The site on this target, an HPt domain-containing protein from Desulfobacterales, posed a mixed chemical problem. Its helices carried many glutamates and aspartates, which are costly to strip of water, interspersed with methionines, leucines and an isoleucine, which favor burial. A binder had to accommodate both.

Target sequence: MKDAIYGRKMMADISMLDMEIIQETLDDGGPELLEEMKDMLDEEYAEQIESLKQAAEQSDSATISEIAHKFKGECVSLGFTALSEKCEEIEIKGKNNDLSDIGSLLGQMKNIYEQSISEIKDFVSAA

Starting nanobody (VHH) sequence: DVQLQESGGGLVQAGGSLRLSCAASGSVDDFAMLGWWRQAPGKEREFVARITFNRKPKLADSVKGRFTISIDSAENTLALQMNRLKPEDTAVYYCFAFNGRAYWGQGTQVTVSS

Structure prediction before any mutation:
């Protein structure tokens, strides 16, 4: 495996980002385009996490599902694979009216978000 | 598969205004990001403005307060209103769209004379 030389990096890449999308972004618009994508996601995450917290506080499972569904689509388009998978999990919980673990899931989403941003910064620096 | 076509470029005096338009062959509502980039002679392409699918705009600091980006879903176009133009704004302006892959227009020339 070509990536076995960098095995720890390959595991991080598999778990957080769609590297085909990230690499295409770098190839087409360089680090500046990837930085603008990161900034857009930062803005969206700040809004979505606040809205999810408010809906969870009100036990509004339908709104949780709607917010998670929307944010999932953005993450897929931008290549934030791990974040999109967490959004899907939250969306399903909202659809099933199962909010028992919602606080834990939102905490996991925050951790995945932070790791994803860190990986983007590493790719921008290496470019 | 997606085609972007800019229009509205031209020659204008400093202090003047221009409105760029970008027609898309796909729906503007299907992109995560739409925007404008520019490239002056001998320089790297640089960010000018972007707008997201939720219509939230961002402008580069050099054009903030002078340029406005907007989407017209009914006309399926992206627009850039450029006011109080400066000679430093002289560049080829490119329409840009992103949905997991980047798409670029052919560019339109904007020339601001002093």
């Amino acid at each position: 495996m070509k990536d076995a030389i960098y095995g720890r990096k390959m595991m991080a890449d598999i778990s957080m980002l769609d590297m085909e999308i990230i690499q295409e972004t770098l190839d087409d618009g360089g680090p500046e385009l990837l930085e603008e994508m990161k900034d857009m996601l930062d803005e969206e995450y700040a809004e979505q996490i606040e809205s999810l917290k408010q809906a969870a506080e009100q036990s509004d499972s339908a709104t949780i599902s709607e917010i998670a569904h929307k944010f999932k689509g953005e993450c897929v388009s931008l290549g934030f694979t791990a974040l999109s998978e967490k959004c899907e999990e939250i969306e399903i919980k909202g659809k099933n009216n199962d909010l028992s673990d919602i606080g834990s899931l939102l905490g996991q989403m925050k951790n995945i978000y932070e790791q994803s941003i860190s990986e983007i910064k590493d790719f921008v620096s290496a470019a | 598969d997606v085609q972007l076509q800019e229009s509205g470029g031209g020659l204008v005096q400093a202090g003047g205004s221009l409105r760029l338009s970008c027609a898309a062959s796909g729906s503007v509502d299907d992109f995560a990001m739409l925007g404008w980039w520019r490239q002056a002679p001998g320089k790297e392409r640089e960010f000018v403005a972007r707008i997201t699918f939720n219509r939230k705009p961002k402008l580069a600091d050099s054009v903030k307060g002078r340029f406005t980006i907007s989407i017209d879903s009914a006309e399926n176009t992206l627009a850039l209103q450029m006011n109080r133009l400066k000679p430093e704004d002289t560049a080829v302006y490119y329409c840009f769209a992103f949905n997991g892959r980047a798409y670029w227009g052919q560019g339109t020339q904007v020339t601001v004379s002093s």

Residues were numbered sequentially along each chain, not by an antibody scheme. All structures and effects on binding were computed, and none was measured. Each mutation was made in the nanobody and compared with the working design, the best sequence up to that point.

## Mutant 1: M33L

M33L in CDR1 weakened the modelled interaction. Met33 had rested against the target's Met37 and Met40, whereas the leucine mutant could not be placed reliably. A flexible, unbranched chain may have fitted these methionines better, although the uncertain structure left this unconfirmed.

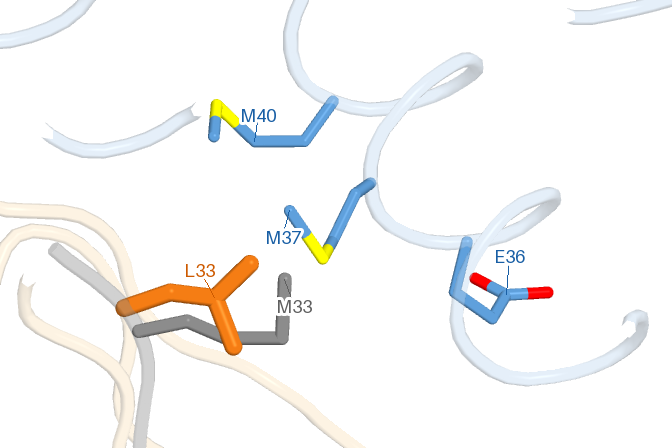
M33L near target Glu36, Met37 and Met40, with the old side chain gray, the new one orange and target residues blue. Only one of the repeated predictions is pictured each time, with dashes for its possible hydrogen bonds; the discussion ignores those that don't recur across predictions.

## Mutant 2: F53L

With F53L in CDR2, computed binding was essentially unchanged. Phe53 had lain against the target's Lys70 and Glu74, while leucine made no consistent contact. The ring apparently contributed little, and the working design stayed the same.

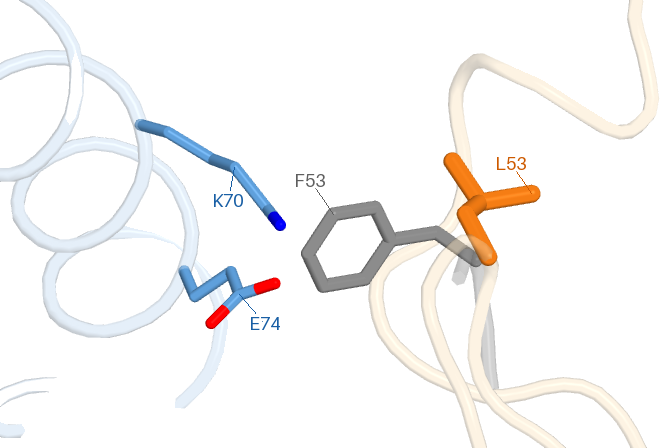
F53L beside target Lys70 and Glu74.

## Mutant 3: A102G

Predicted affinity decreased with A102G in CDR3. The methyl group of Ala102 had met the target's Asp28, and the glycine mutant gave no dependable binding geometry. Lost contact or a looser backbone could each have been responsible.

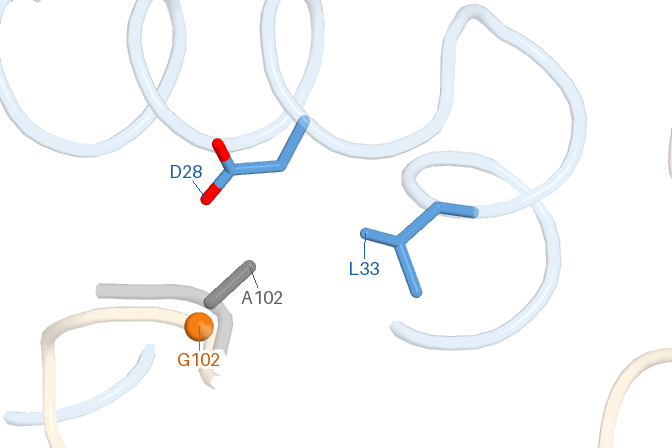
A102G near target Asp28 and Leu33.

## Mutant 4: F98A

F98A in CDR3 made computed binding go down. Phe98 had covered the target's Met37 and Leu78, but alanine only grazed Ser77 and Leu78. Framework Trp104 gained contacts with target Asp28 and Leu33, which apparently could not replace the ring's hydrophobic burial.

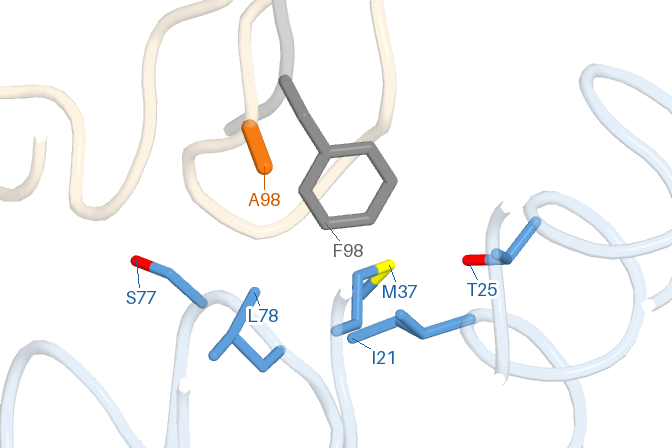
F98A among target Ile21, Thr25, Met37, Ser77 and Leu78.

## Mutant 5: F53S

The modelled interaction held steady with F53S. Serine gave up the ring's contact with target Lys70 and only brushed Glu74, suggesting that even a small polar residue sufficed here. The mutation was not retained.

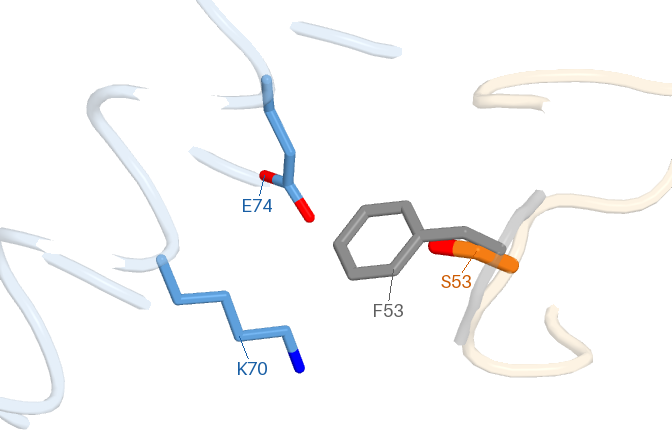
F53S beside target Lys70 and Glu74.

## Mutant 6: A102P

A102P increased predicted affinity greatly and entered the working design. Where alanine had reached only the target's Asp28, proline also met Thr25 and Leu33. Elsewhere, the binder's Ala32 gained contact with target Leu78, Phe98 reached Thr25, and Asn99 formed a hydrogen bond to Ser77. Proline adds nonpolar surface and restricts the backbone, so it probably both filled space and settled CDR3 against the helices.

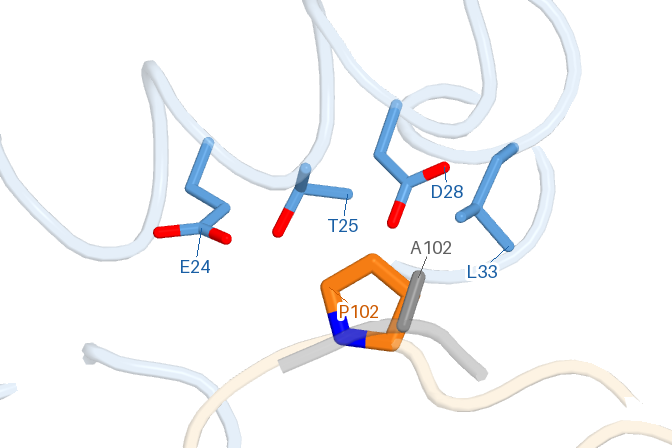
A102P near target Glu24, Thr25, Asp28 and Leu33.

## Mutant 7: F53L with Pro102

In the proline background, F53L left predicted affinity about level and was not adopted. Phe53 had now touched only the target's Glu74, and leucine again found no lasting partner, consistent with a peripheral position.

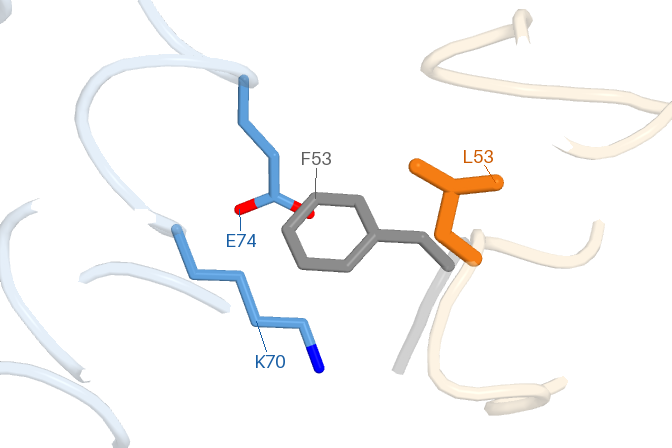
F53L in the Pro102 background, beside target Lys70 and Glu74.

## Mutant 8: F98N

The modelled interaction became much weaker with F98N. Phe98 had by now spanned the target's Ile21, Thr25, Met37 and Leu78, whereas asparagine scarcely reached Met37 and Ser77. Binder Trp104 gained contact with Asp28, but Ala32 lost Leu78, Trp37 lost Glu32, and Asn99 lost its hydrogen bond. Like alanine, the polar amide was probably too small to cover this largely hydrophobic patch.

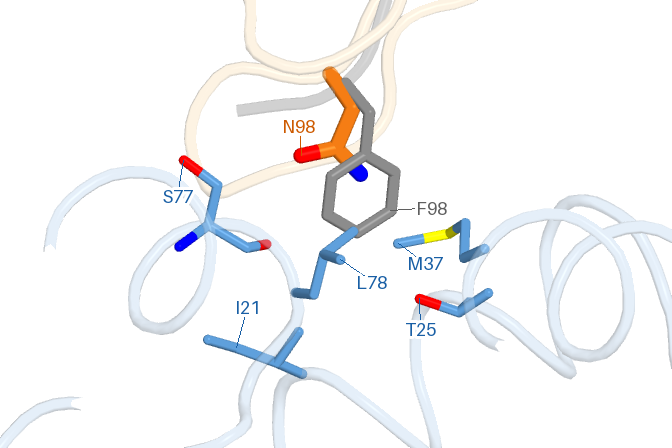
F98N among target Ile21, Thr25, Met37, Ser77 and Leu78.

## Mutant 9: R101V

Computed binding fell sharply with R101V in CDR3. Arg101 had lain along the target's Glu24 and formed salt bridges with Glu24 and Asp28. Valine, short and uncharged, kept only a marginal contact with Glu24. Binder Phe98 also lost Ile21 and Thr25, and Ala32 lost Leu78, so the charge pairing may have supported the neighboring hydrophobic contacts.

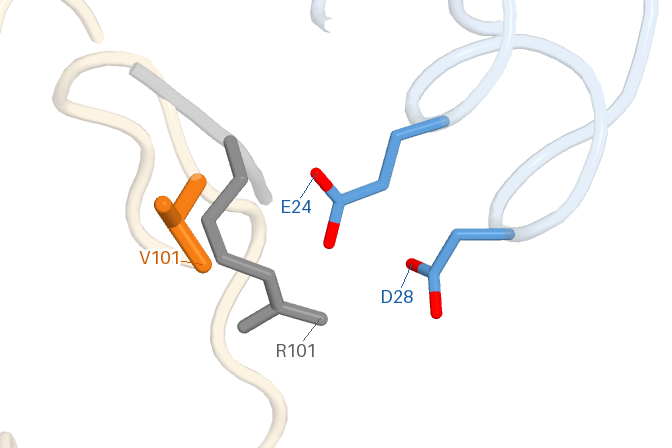
R101V facing target Glu24 and Asp28.

## Mutant 10: N54L

N54L in CDR2 had no clear effect on predicted affinity. The hydrogen bond from Asn54 to the target's Glu44 gave way to simple contact by leucine, and binder Thr52 also reached Glu44. The exchange appeared roughly even, and asparagine stayed.

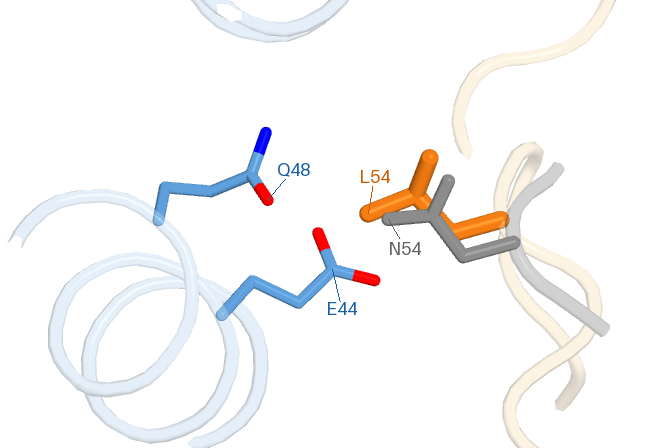
N54L near target Glu44 and Gln48.

## Mutant 11: F96L

Computed binding remained about the same with F96L at the base of CDR3. Leucine preserved the ring's contact with target Leu33, suggesting that aromaticity was unnecessary. In the framework, Phe47 replaced Trp37 against target Glu32, while Trp104 met Gly29 and hydrogen-bonded to the Asp28 backbone. Phe96 was kept.

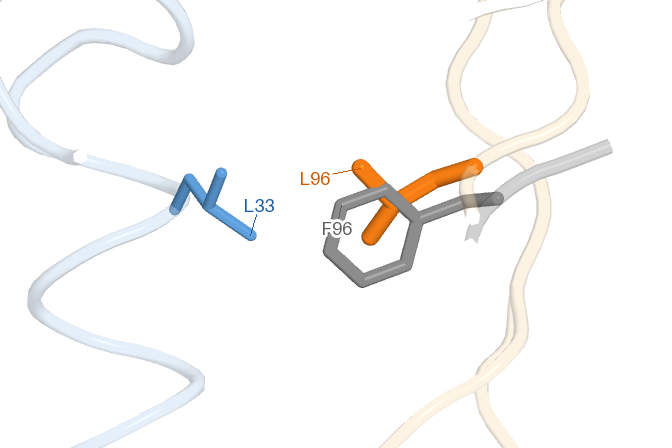
F96L against target Leu33.

## Mutant 12: N99S

N99S in CDR3 neither strengthened nor weakened the modelled interaction appreciably, and was set aside. Asn99 had hydrogen-bonded to the target's Ser77, which the shorter serine hardly reached. That bond was probably worth little, as is common where water competes.

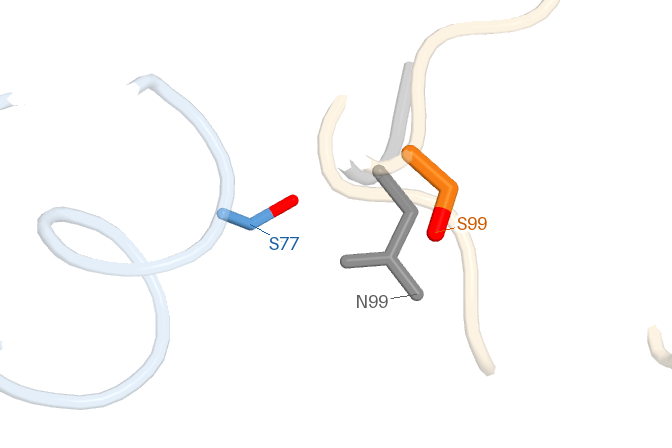
N99S beside target Ser77.

## Mutant 13: P102R

P102R decreased predicted affinity. Arginine exchanged proline's close fit against target Thr25, Asp28 and Leu33 for salt bridges to Glu24 and Asp28 and a hydrogen bond to Thr25. Contacts shifted elsewhere: binder Ala32 lost Leu78 and Trp37 lost Glu32 and Glu36, while Met33, Phe47 and Phe98 gained partners. Proline's shape and rigidity seemed to matter more than added charge toward acids that Arg101 already engaged.

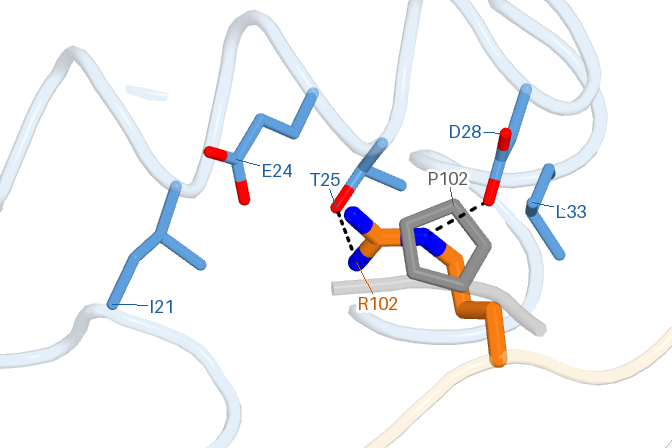
P102R near target Ile21, Glu24, Thr25, Asp28 and Leu33.

## Mutant 14: A32F

With A32F in CDR1, the modelled interaction got far weaker. Ala32 had touched the target's Leu78, but phenylalanine lay against Glu74 and Ser77 instead. Binder Phe98 lost Ile21 and Thr25, and Phe47 replaced Trp37 against Glu32. The ring was probably too bulky for the space and disturbed the fit of CDR3.

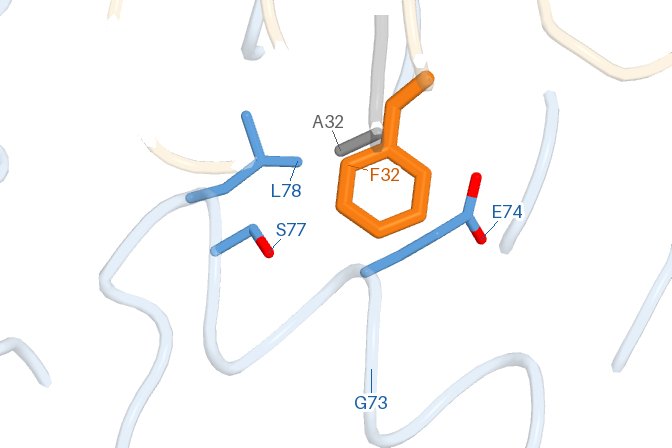
A32F near target Gly73, Glu74, Ser77 and Leu78.

## Mutant 15: G100Y

Computed binding went up with G100Y in CDR3, and the mutation joined Pro102 in the working design. Tyrosine preserved glycine's backbone hydrogen bond with the backbone of target Ser77 and added side-chain contact with Val76 and Ser77. The newly covered surface apparently outweighed the loss of the bond from binder Asn99 to Ser77.

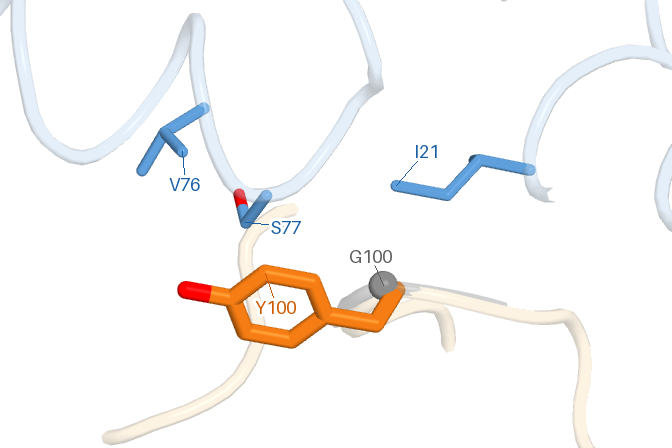
G100Y near target Ile21, Val76 and Ser77.

## Mutant 16: A32V

A32V strengthened the modelled interaction and was carried forward. Valine kept alanine's contact with the target's Leu78 and extended to Glu74. A modest gain in volume seemed to fill a space that phenylalanine had overfilled.

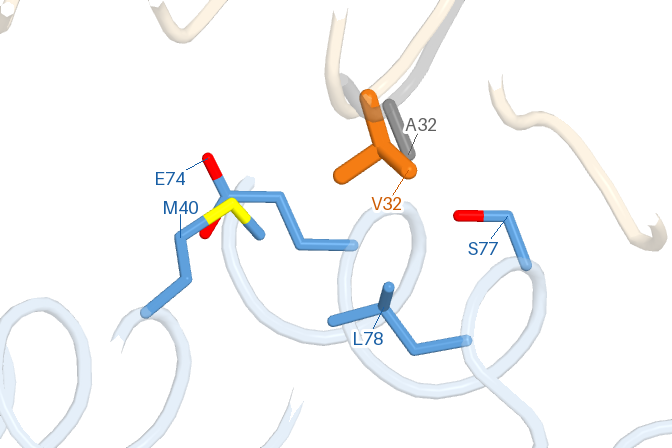
A32V near target Met40, Glu74, Ser77 and Leu78.

## Mutant 17: N99R

Predicted affinity showed no real change with N99R, which was not retained. Both Asn99 and arginine only skimmed the target's Ser77, and the added charge found no acidic partner. Binder Phe53 lost contact with Lys70 and Arg101 lost its salt bridge to Asp28; the contacts did not explain why the latter carried no evident cost.

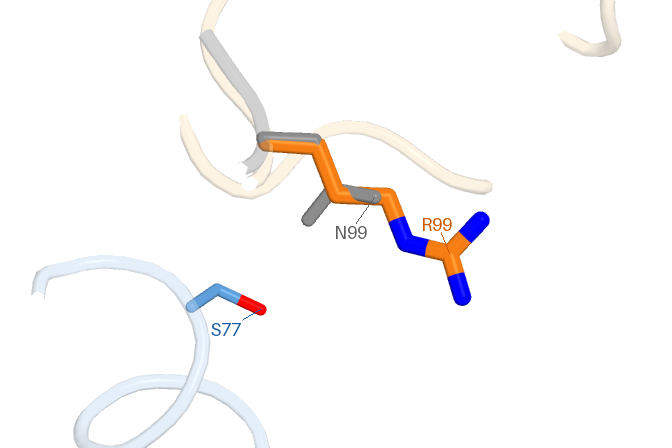
N99R beside target Ser77.

## Mutant 18: N54S

N54S left computed binding where it was. Asn54 had by this stage hydrogen-bonded to the target's Lys70, whereas serine made only glancing contact with Glu44 and Lys70. As with leucine, the amide appeared dispensable, and the working design was unchanged.

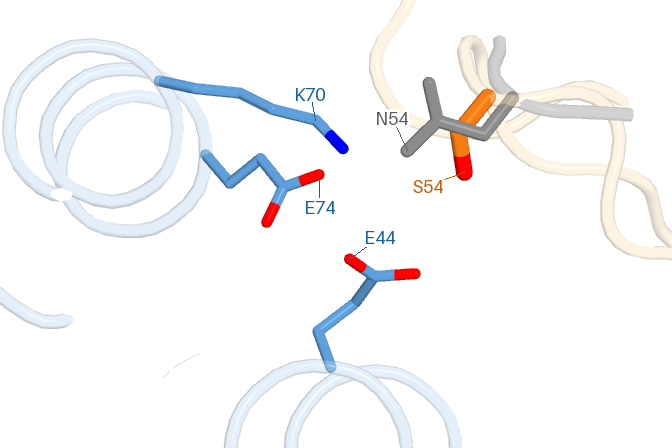
N54S near target Glu44, Lys70 and Glu74.

## Final design and preferences of the site

The best design combined A32V, G100Y and A102P. Its predicted affinity was far above that of the starting nanobody, and its interface was modelled with confidence.

Final sequence: DVQLQESGGGLVQAGGSLRLSCAASGSVDDFVMLGWWRQAPGKEREFVARITFNRKPKLADSVKGRFTISIDSAENTLALQMNRLKPEDTAVYYCFAFNYRPYWGQGTQVTVSS

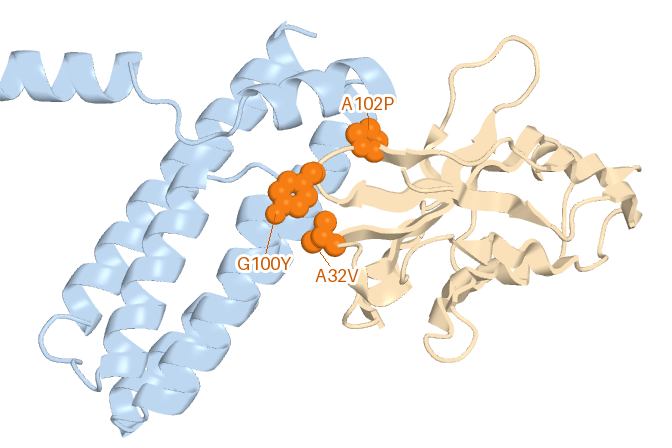
The final complex, with the target pale blue, the binder pale orange and side chains that differ from the start as orange spheres.

The predictions favored a closely fitted nonpolar center bordered by positive charge. Binder position 98 called for a large hydrophobic side chain, here phenylalanine, across the target's Ile21, Thr25, Met37 and Leu78. Methionine was preferred to leucine at 33, against Met37 and Met40, and valine suited the limited room at 32, beside Leu78. Proline was the best residue tried at 102, against Thr25, Asp28 and Leu33, while tyrosine at 100 covered Val76 and Ser77 and preserved the backbone hydrogen bond.

At the acidic border, the predictions favored arginine at 101, facing target Glu24 and Asp28. The binder's Arg50, Lys56 and Lys58 paired with the acidic stretch from Glu36 to Glu47, although their contribution was not tested. Positions 53, 54 and 99 tolerated varied side chains, and 96 accepted either hydrophobic residue tried. The changes to avoid, by these predictions, were small or polar residues at 98, a bulky ring at 32, loss of the long basic side chain at 101, and glycine or arginine in place of Pro102.